The target is a DNA alkylation repair enzyme from Vibrio.

Target sequence: MHDWSLEVKQALEPLKNNDNAIFMKAYMRDQYAFYGIQSGPRRDALKTLFSKQHLPKLDELADIVDELWSLPQREYQLVAVDLLIKQKKVLPESFLHHVERWIRQSHGGTQ

Starting minibinder: SEEEEEAAEALEAALDLLREALVGVYDEIKRKIEAGDFNPDRDDPLEKSRRLREDALGVLPDFWERRARRQ

Backbone model:
Amino acid sequence: MHDWSLEVKQALEPLKNNDNAIFMKAYMRDQYAFYGIQSGPRRDALKTLFSKQHLPKLDELADIVDELWSLPQREYQLVAVDLLIKQKKVLPESFLHHVERWIRQSHGGTQ
Amino acid sequence: SEEEEEAAEALEAALDLLREALVGVYDEIKRKIEAGDFNPDRDDPLEKSRRLREDALGVLPDFWERRARRQ
Repeated sequence: MHDWSLEVKQALEPLKNNDNAIFMKAYMRDQYAFYGIQSGPRRDALKTLFSKQHLPKLDELADIVDELWSLPQREYQLVAVDLLIKQKKVLPESFLHHVERWIRQSHGGTQ
Repeated sequence: SEEEEEAAEALEAALDLLREALVGVYDEIKRKIEAGDFNPDRDDPLEKSRRLREDALGVLPDFWERRARRQ
């Protein structure tokens, strides 16, 4: 697992909110797993990782997104999409195939 | 170049829809729960997310078809 993906896990794991996770899982009809993280704390915990000097290299980006996409909690796919949006102006054309794959892949609710 | 701009536009459009399908829906649900405004009879976040993902997929085939016709 790339260091960036591991640092995301380390940042989000302590922010788990069990009551929110139960509530959100029920609202999504048990299709996904959640940490239930509050929006403010999530943004604050990831602020350094999303700074320019800490963003992953472009040639590691698809692998990092794949790693986050494979994790059970929905918040990881949210981070992956935020990362892609952060880099959207510099993505090579080959990312059209990656983005299509990620859209077709369901996570958290499927095995 | 024109082809590079088209690819960038398609990526941006698909990613914006995917962001809305995942991040936007997640944040909307949390906001409604915190405000006590969520109604499971009216609110269907799974369907909203699915519809937005289908919209994102629709952007990509149109791009590939247009690229092929210019060749």

Every structure here, and every effect of a mutation on binding, comes from computer prediction rather than measurement.

In the binder's first helix, Y26 lies against the target's M24, F34, E75 and L78 and hydrogen-bonds to E75 and the I37 backbone. A56, in the second helix, meets target I103. Does Y26→N + A56→M retain less affinity than the starting design? Yes, it is predicted to retain less, so the start remains the incumbent. M56 still meets I103, but N26 keeps only L78. Losing the ring and its hydrogen bonds is the likelier cause, though the mutations are not separated.

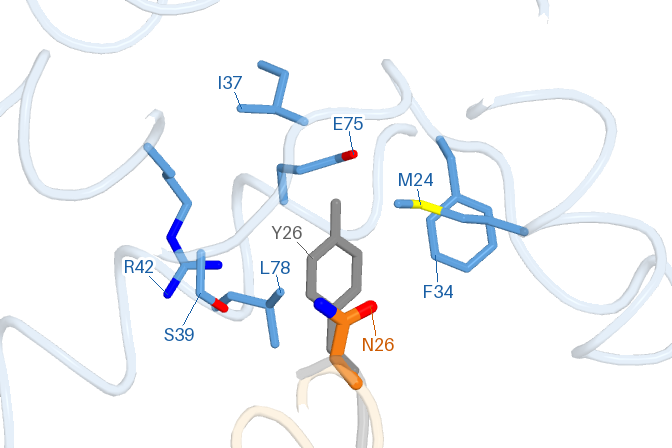
Y26→N near target M24, F34, E75 and L78, with the old side chain gray, the new one orange and target residues blue. Only one of the repeated predictions is pictured each time, with dashes for its possible hydrogen bonds; some don't hold up in repeat predictions, and the text doesn't count them.

Binder A7 rests on target E93, and binder L57 on target I103 and R104. What is A7→N + L57→E likely to do to binding? Likely diminish it greatly, and the pair is dropped. N7 hydrogen-bonds to E93 and E57 forms a salt bridge with R104, yet the binder shifts. E57 also loses I103 and sits near the target's negative E100, which may outweigh the new polar contacts.

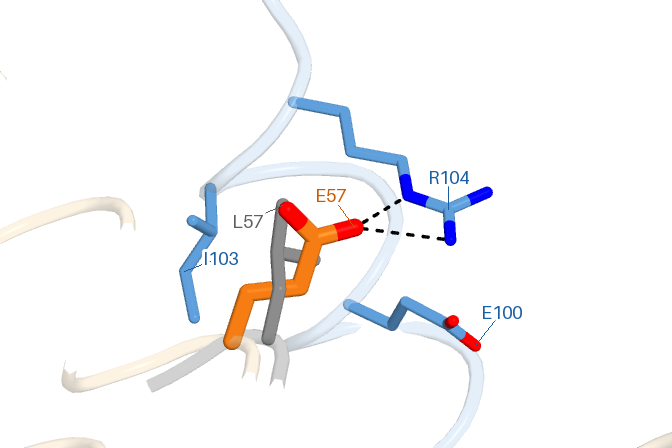
L57→E with target E100, I103 and R104.

Binder L11 nestles among target L91, F95, L96 and V99, while P45, in the second helix, touches target M28. Does L11→M + P45→V do anything to binding at all? Yes, it is predicted to strengthen it, and this candidate becomes the incumbent. Flexible M11 keeps the same hydrophobic partners. V45 turns to target Y27, which also gains hydrogen bonds to the binder's loop backbone at D37 and N39. Removing proline may let the loop settle, but either mutation could be responsible.

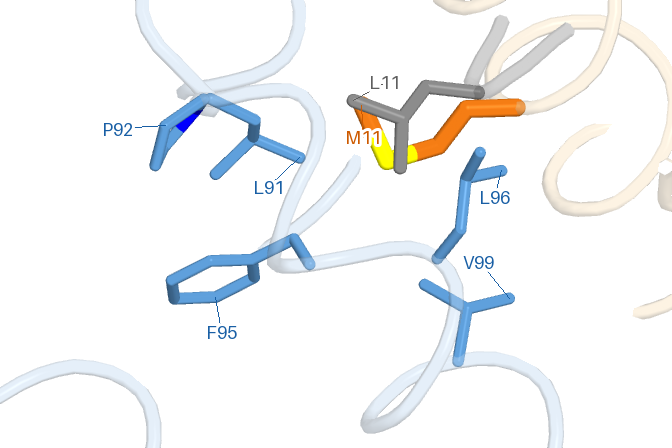
L11→M among target L91, F95, L96 and V99.

Binder L15 sits against target L84 and V99, and binder L57 against target I103 and R104. Would L15→A + L57→W bind better or worse than the incumbent? Far worse, by prediction, and it is discarded. The binder can no longer be placed reliably, so there are no contacts to interpret. Alanine may leave a hollow, or tryptophan may be too bulky.

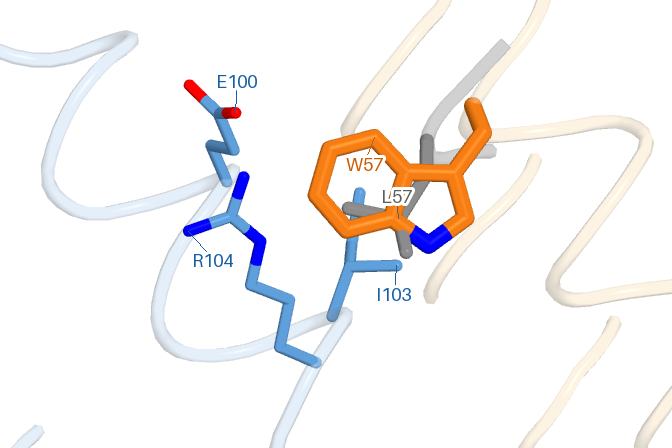
L57→W with target E100, I103 and R104.

L46, in the binder's second helix, contacts target M28 and R29. Does L46→Y leave binding intact? Yes, and predicted binding improves, so Y46 joins the incumbent. Tyrosine keeps both partners and reaches target Q31. Its broad ring and polar tip plausibly suit this partly greasy, partly polar surface.

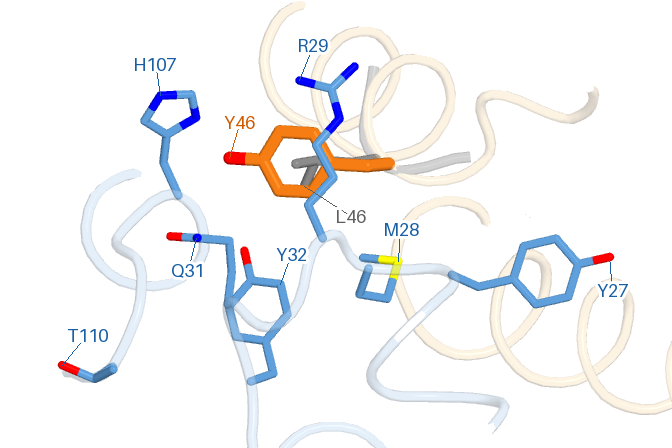
L46→Y beside target M28, R29 and Q31.

In the binder's first helix, A10 just grazes target L96, and A14 is in faint contact with target V99 and I103. Does A10→S + A14→K retain less affinity than the incumbent? Yes, far less is predicted, and neither mutation is kept. S10 meets L96, while K14 reaches L96 and I103 and forms a salt bridge with target E100. Further along, binder L22 loses target Q77 and L78. A long, charged side chain in so tight a space may pry the helix out of position.

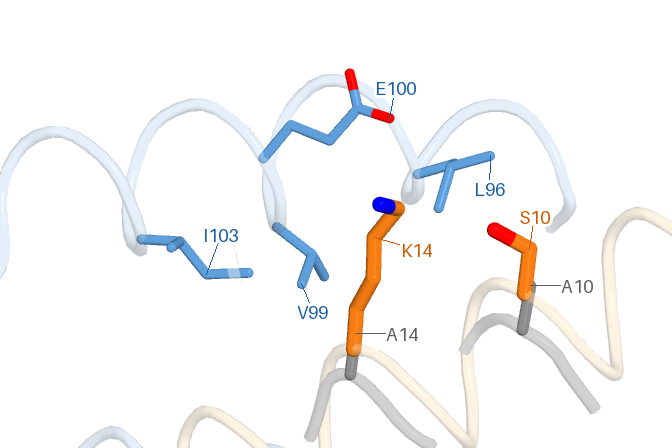
A10→S + A14→K near target L96, V99, E100 and I103.

Binder E34 brushes target Q38, and the loop residue F38 leans on target F23 and Y27. Binder V45 also touches Y27, and L57 meets target I103 and R104. What is E34→D + F38→Y + V45→I + L57→K likely to do to binding? Likely very little, so the incumbent stays. D34 and I45 behave like their predecessors, Y38 keeps F23, and K57 keeps I103. Three swaps are conservative, and lysine's hydrocarbon stem may stand in for leucine.

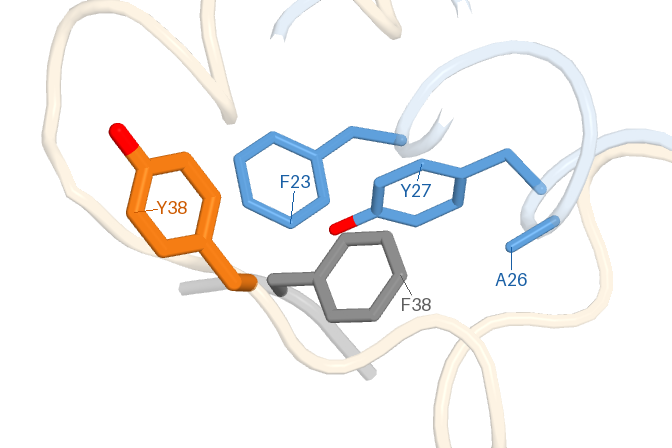
F38→Y beside target F23, A26 and Y27.

Binder K32 touches target Y27, and binder D44 forms a salt bridge with target R29. In the second helix, L60 covers target L96 and E100, and F63 covers E93 and L96. Does K32→Y + D44→S + L60→M + F63→E do anything to binding at all? Yes, it weakens predicted binding sharply and is rejected. None of the new residues holds a lasting contact, and binder W64 leaves target L96 and H97. F63→E is a suspect, since it trades a hydrophobic ring for a negative charge where E93 lies, but the blame cannot be assigned.

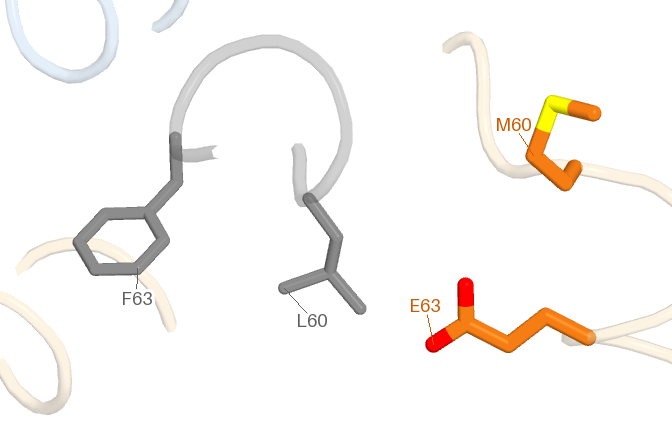
L60→M + F63→E, with the old binder overlaid on the new pose and no target residue near enough to draw.

K30, in the binder's first helix, rests against target Q38. Would K30→M bind better or worse than the incumbent? Neither; the prediction is about the same, and K30 stays. Methionine adds target N20 and M24, and binder D27 gains salt bridges to target R42 and R43. These additions bring no clear benefit, and the contacts do not show why.

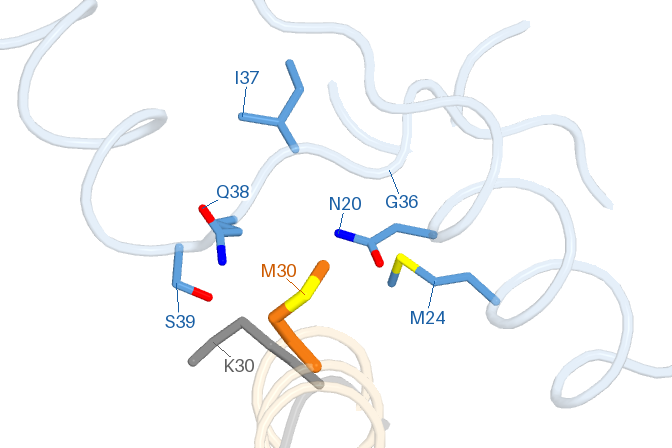
K30→M near target N20, M24 and Q38.

D37, in the binder's loop, hydrogen-bonds through its backbone to target Y27. Does D37→E leave binding intact? No, it impairs predicted binding, so D37 stays. E37 loses the bond and only skims Y27. Since the charge is unchanged, the shorter aspartate probably helps shape the loop so that its backbone faces the target.

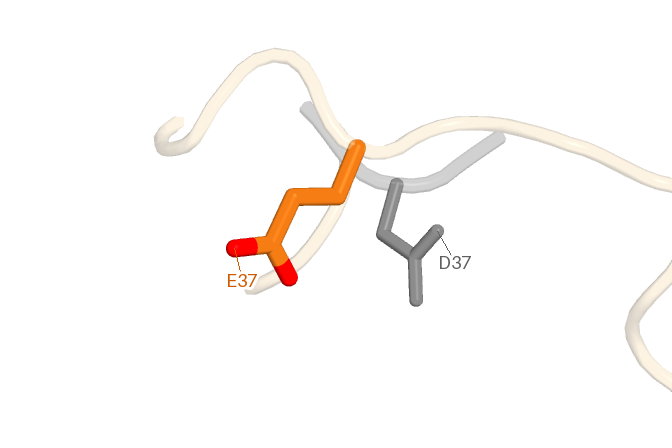
D37→E, with no target residue near enough to draw.

L22, in the binder's first helix, fits against target W69, R74, Q77 and L78. Does L22→I retain less affinity than the incumbent? No, it is predicted to retain about the same, and leucine is kept. Isoleucine loses W69 but holds the others, suggesting that a similarly sized hydrophobic side chain is enough.

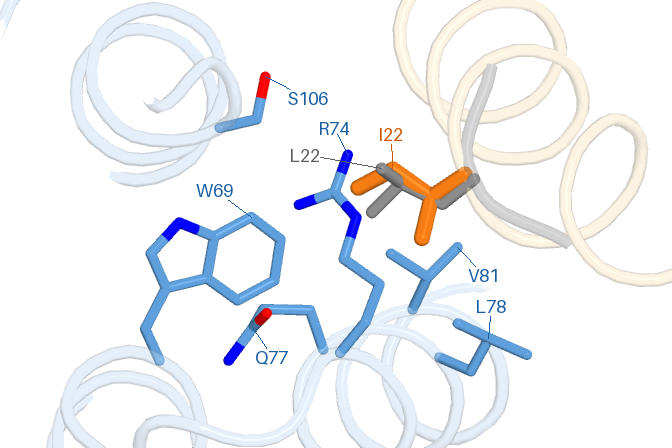
L22→I among target W69, R74, Q77 and L78.

Binder E3 has only a glancing contact with target E93. Binder Y26 fills its site around target F34 and L78, bonding to E75 and I37, while D37 and V45 both engage target Y27. What is E3→P + Y26→F + D37→F + V45→A likely to do to binding? Likely diminish it, and the set is left behind. P3 and F37 make no stable contact, and A45 still touches Y27. F26 keeps the ring contacts but lacks the hydrogen-bonding hydroxyl, and the loop's backbone bonds to Y27 vanish. Either loss could explain the drop.

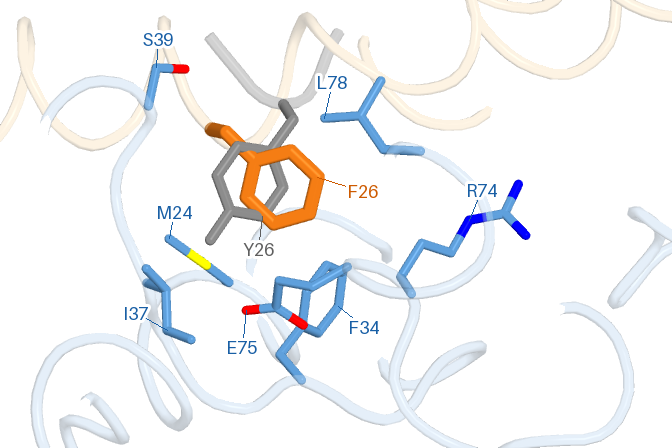
Y26→F with target M24, F34, E75 and L78.

Binder L22 still lies against target W69, R74, Q77 and L78. Does L22→R do anything to binding at all? Yes, it is expected to weaken it, and the incumbent stands. Arginine hydrogen-bonds to Q77 but gives up W69 and L78 and brings a positive charge close to R74. Repulsion and lost hydrophobic contact would explain why it fares worse than isoleucine.

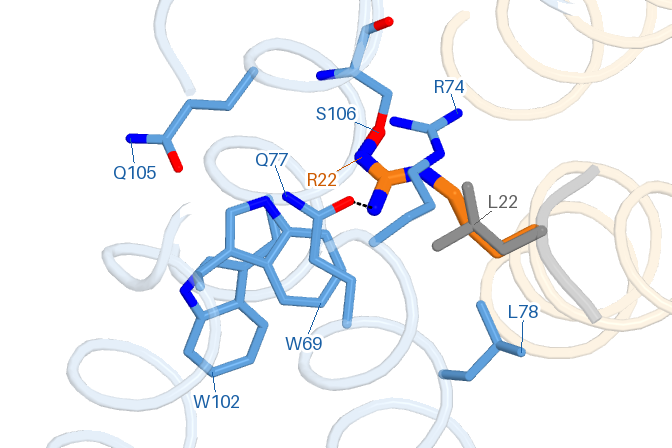
L22→R near target W69, R74, Q77 and L78.

Binder Y46 spans target M28, R29 and Q31. Would Y46→A bind better or worse than the incumbent? Worse; predicted binding drops, and tyrosine remains. Alanine reaches only M28. Taken with the earlier leucine, this suggests that the position rewards covering more of the patch.

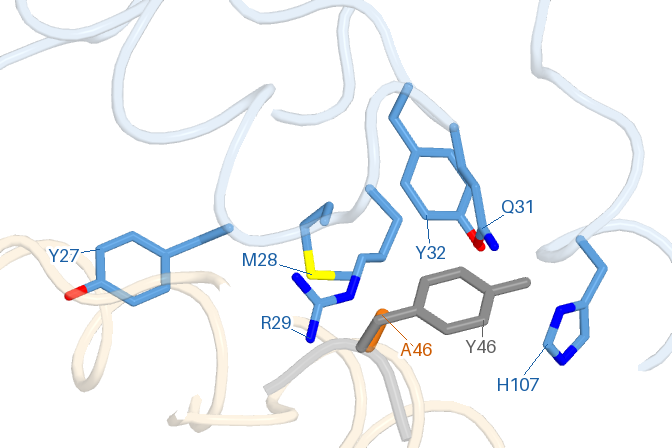
Y46→A beside target M28, R29 and Q31.

Binder I29 touches target M24, Y27 and M28, and binder K32 touches Y27. In the second helix, P61 has no regular partner, while W64 lies on target L96 and H97 and hydrogen-bonds to target E100. Does I29→V + K32→V + P61→A + W64→H leave binding intact? Yes, and it is predicted to improve it, so all four enter the incumbent. V29 exchanges M28 for target F23, V32 keeps Y27, and H64 keeps only the E100 bond. A61 stays clear of the target. The contacts offer no obvious explanation, though replacing proline may steady the helix.

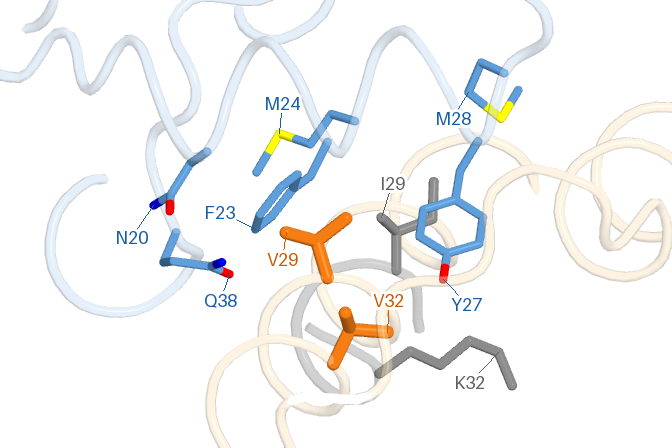
I29→V + K32→V near target F23, M24, Y27 and M28.

Binder L60 now rests on target E100. Does L60→R retain less affinity than the incumbent? Yes, less is predicted, and L60 stays. Arginine forms a salt bridge with E100, hydrogen-bonds to target H97 and touches L96, but binder H64 loses its own bond to E100. The new interaction may simply displace an existing one, while adding the cost of partly burying a charge.

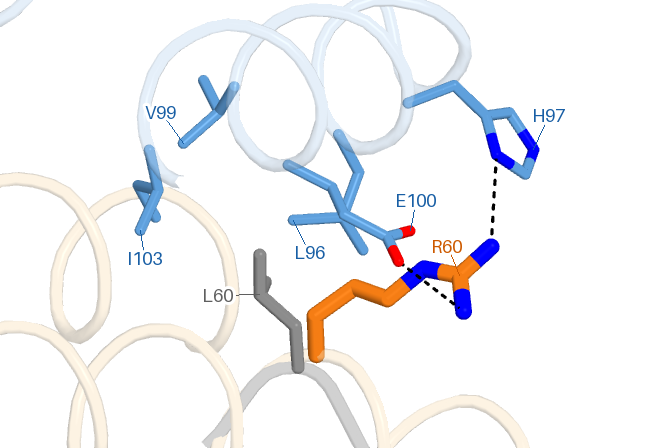
L60→R with target L96, H97 and E100.

In this incumbent, binder L22 contacts target R74, Q77, L78 and V81. What is L22→I likely to do to binding in this setting? Likely nothing much, so leucine stays. Isoleucine keeps all but V81, again suggesting some freedom in the shape of the hydrophobic side chain.

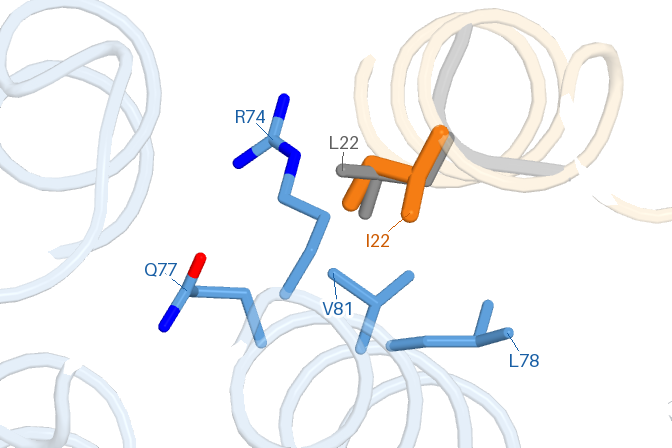
L22→I with target R74, Q77, L78 and V81.

The best design carries L11→M + I29→V + K32→V + P45→V + L46→Y + P61→A + W64→H. It has a confidently modelled interface and is predicted to bind far better than the start.

Final sequence: SEEEEEAAEAMEAALDLLREALVGVYDEVKRVIEAGDFNPDRDDVYEKSRRLREDALGVLADFHERRARRQ

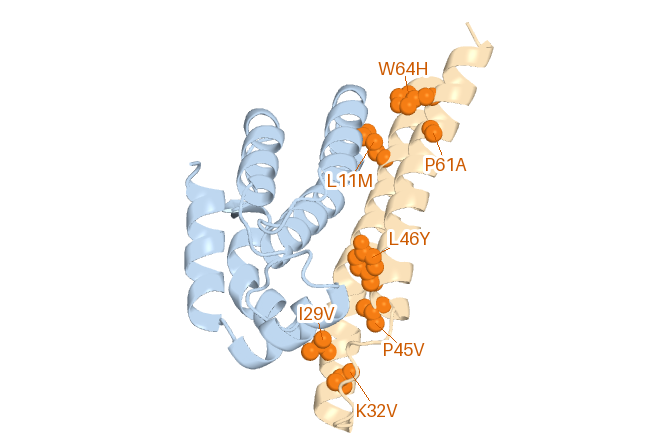
The final complex, with the target pale blue, the binder pale orange and side chains that differ from the start as orange spheres.

The predictions favor a hydrophobic stripe along the binder's first helix: M11, L15 and L18 against the target's surface around W69, L84, F95 and V99, then leucine or isoleucine at 22 against L78. They favor keeping tyrosine at 26, with its ring on target F34 and its hydroxyl available for hydrogen bonding. Around target F23 and Y27, the preferred arrangement has valines at 29, 32 and 45, an aromatic ring at 38 and aspartate at 37. Tyrosine at 46, across target M28, R29 and Q31, is the one gain traced to a single mutation.

In the binder's second helix, the predictions favor keeping L57, L60 and F63 over the target's stretch from L96 to R104, with H64 bonding to E100. Binder E12, R19 and R67 supply salt bridges to target K88, D82 and E93, though none is varied here. The changes to avoid are arginine at 22 or 60, glutamate at 37 and alanine at 46. On the evidence of combined mutations only, so are a long charged side chain at 14, alanine at 15, tryptophan at 57, and acids at 57 or 63. An extra salt bridge is no guarantee of better predicted binding, especially if existing contacts are lost to make it.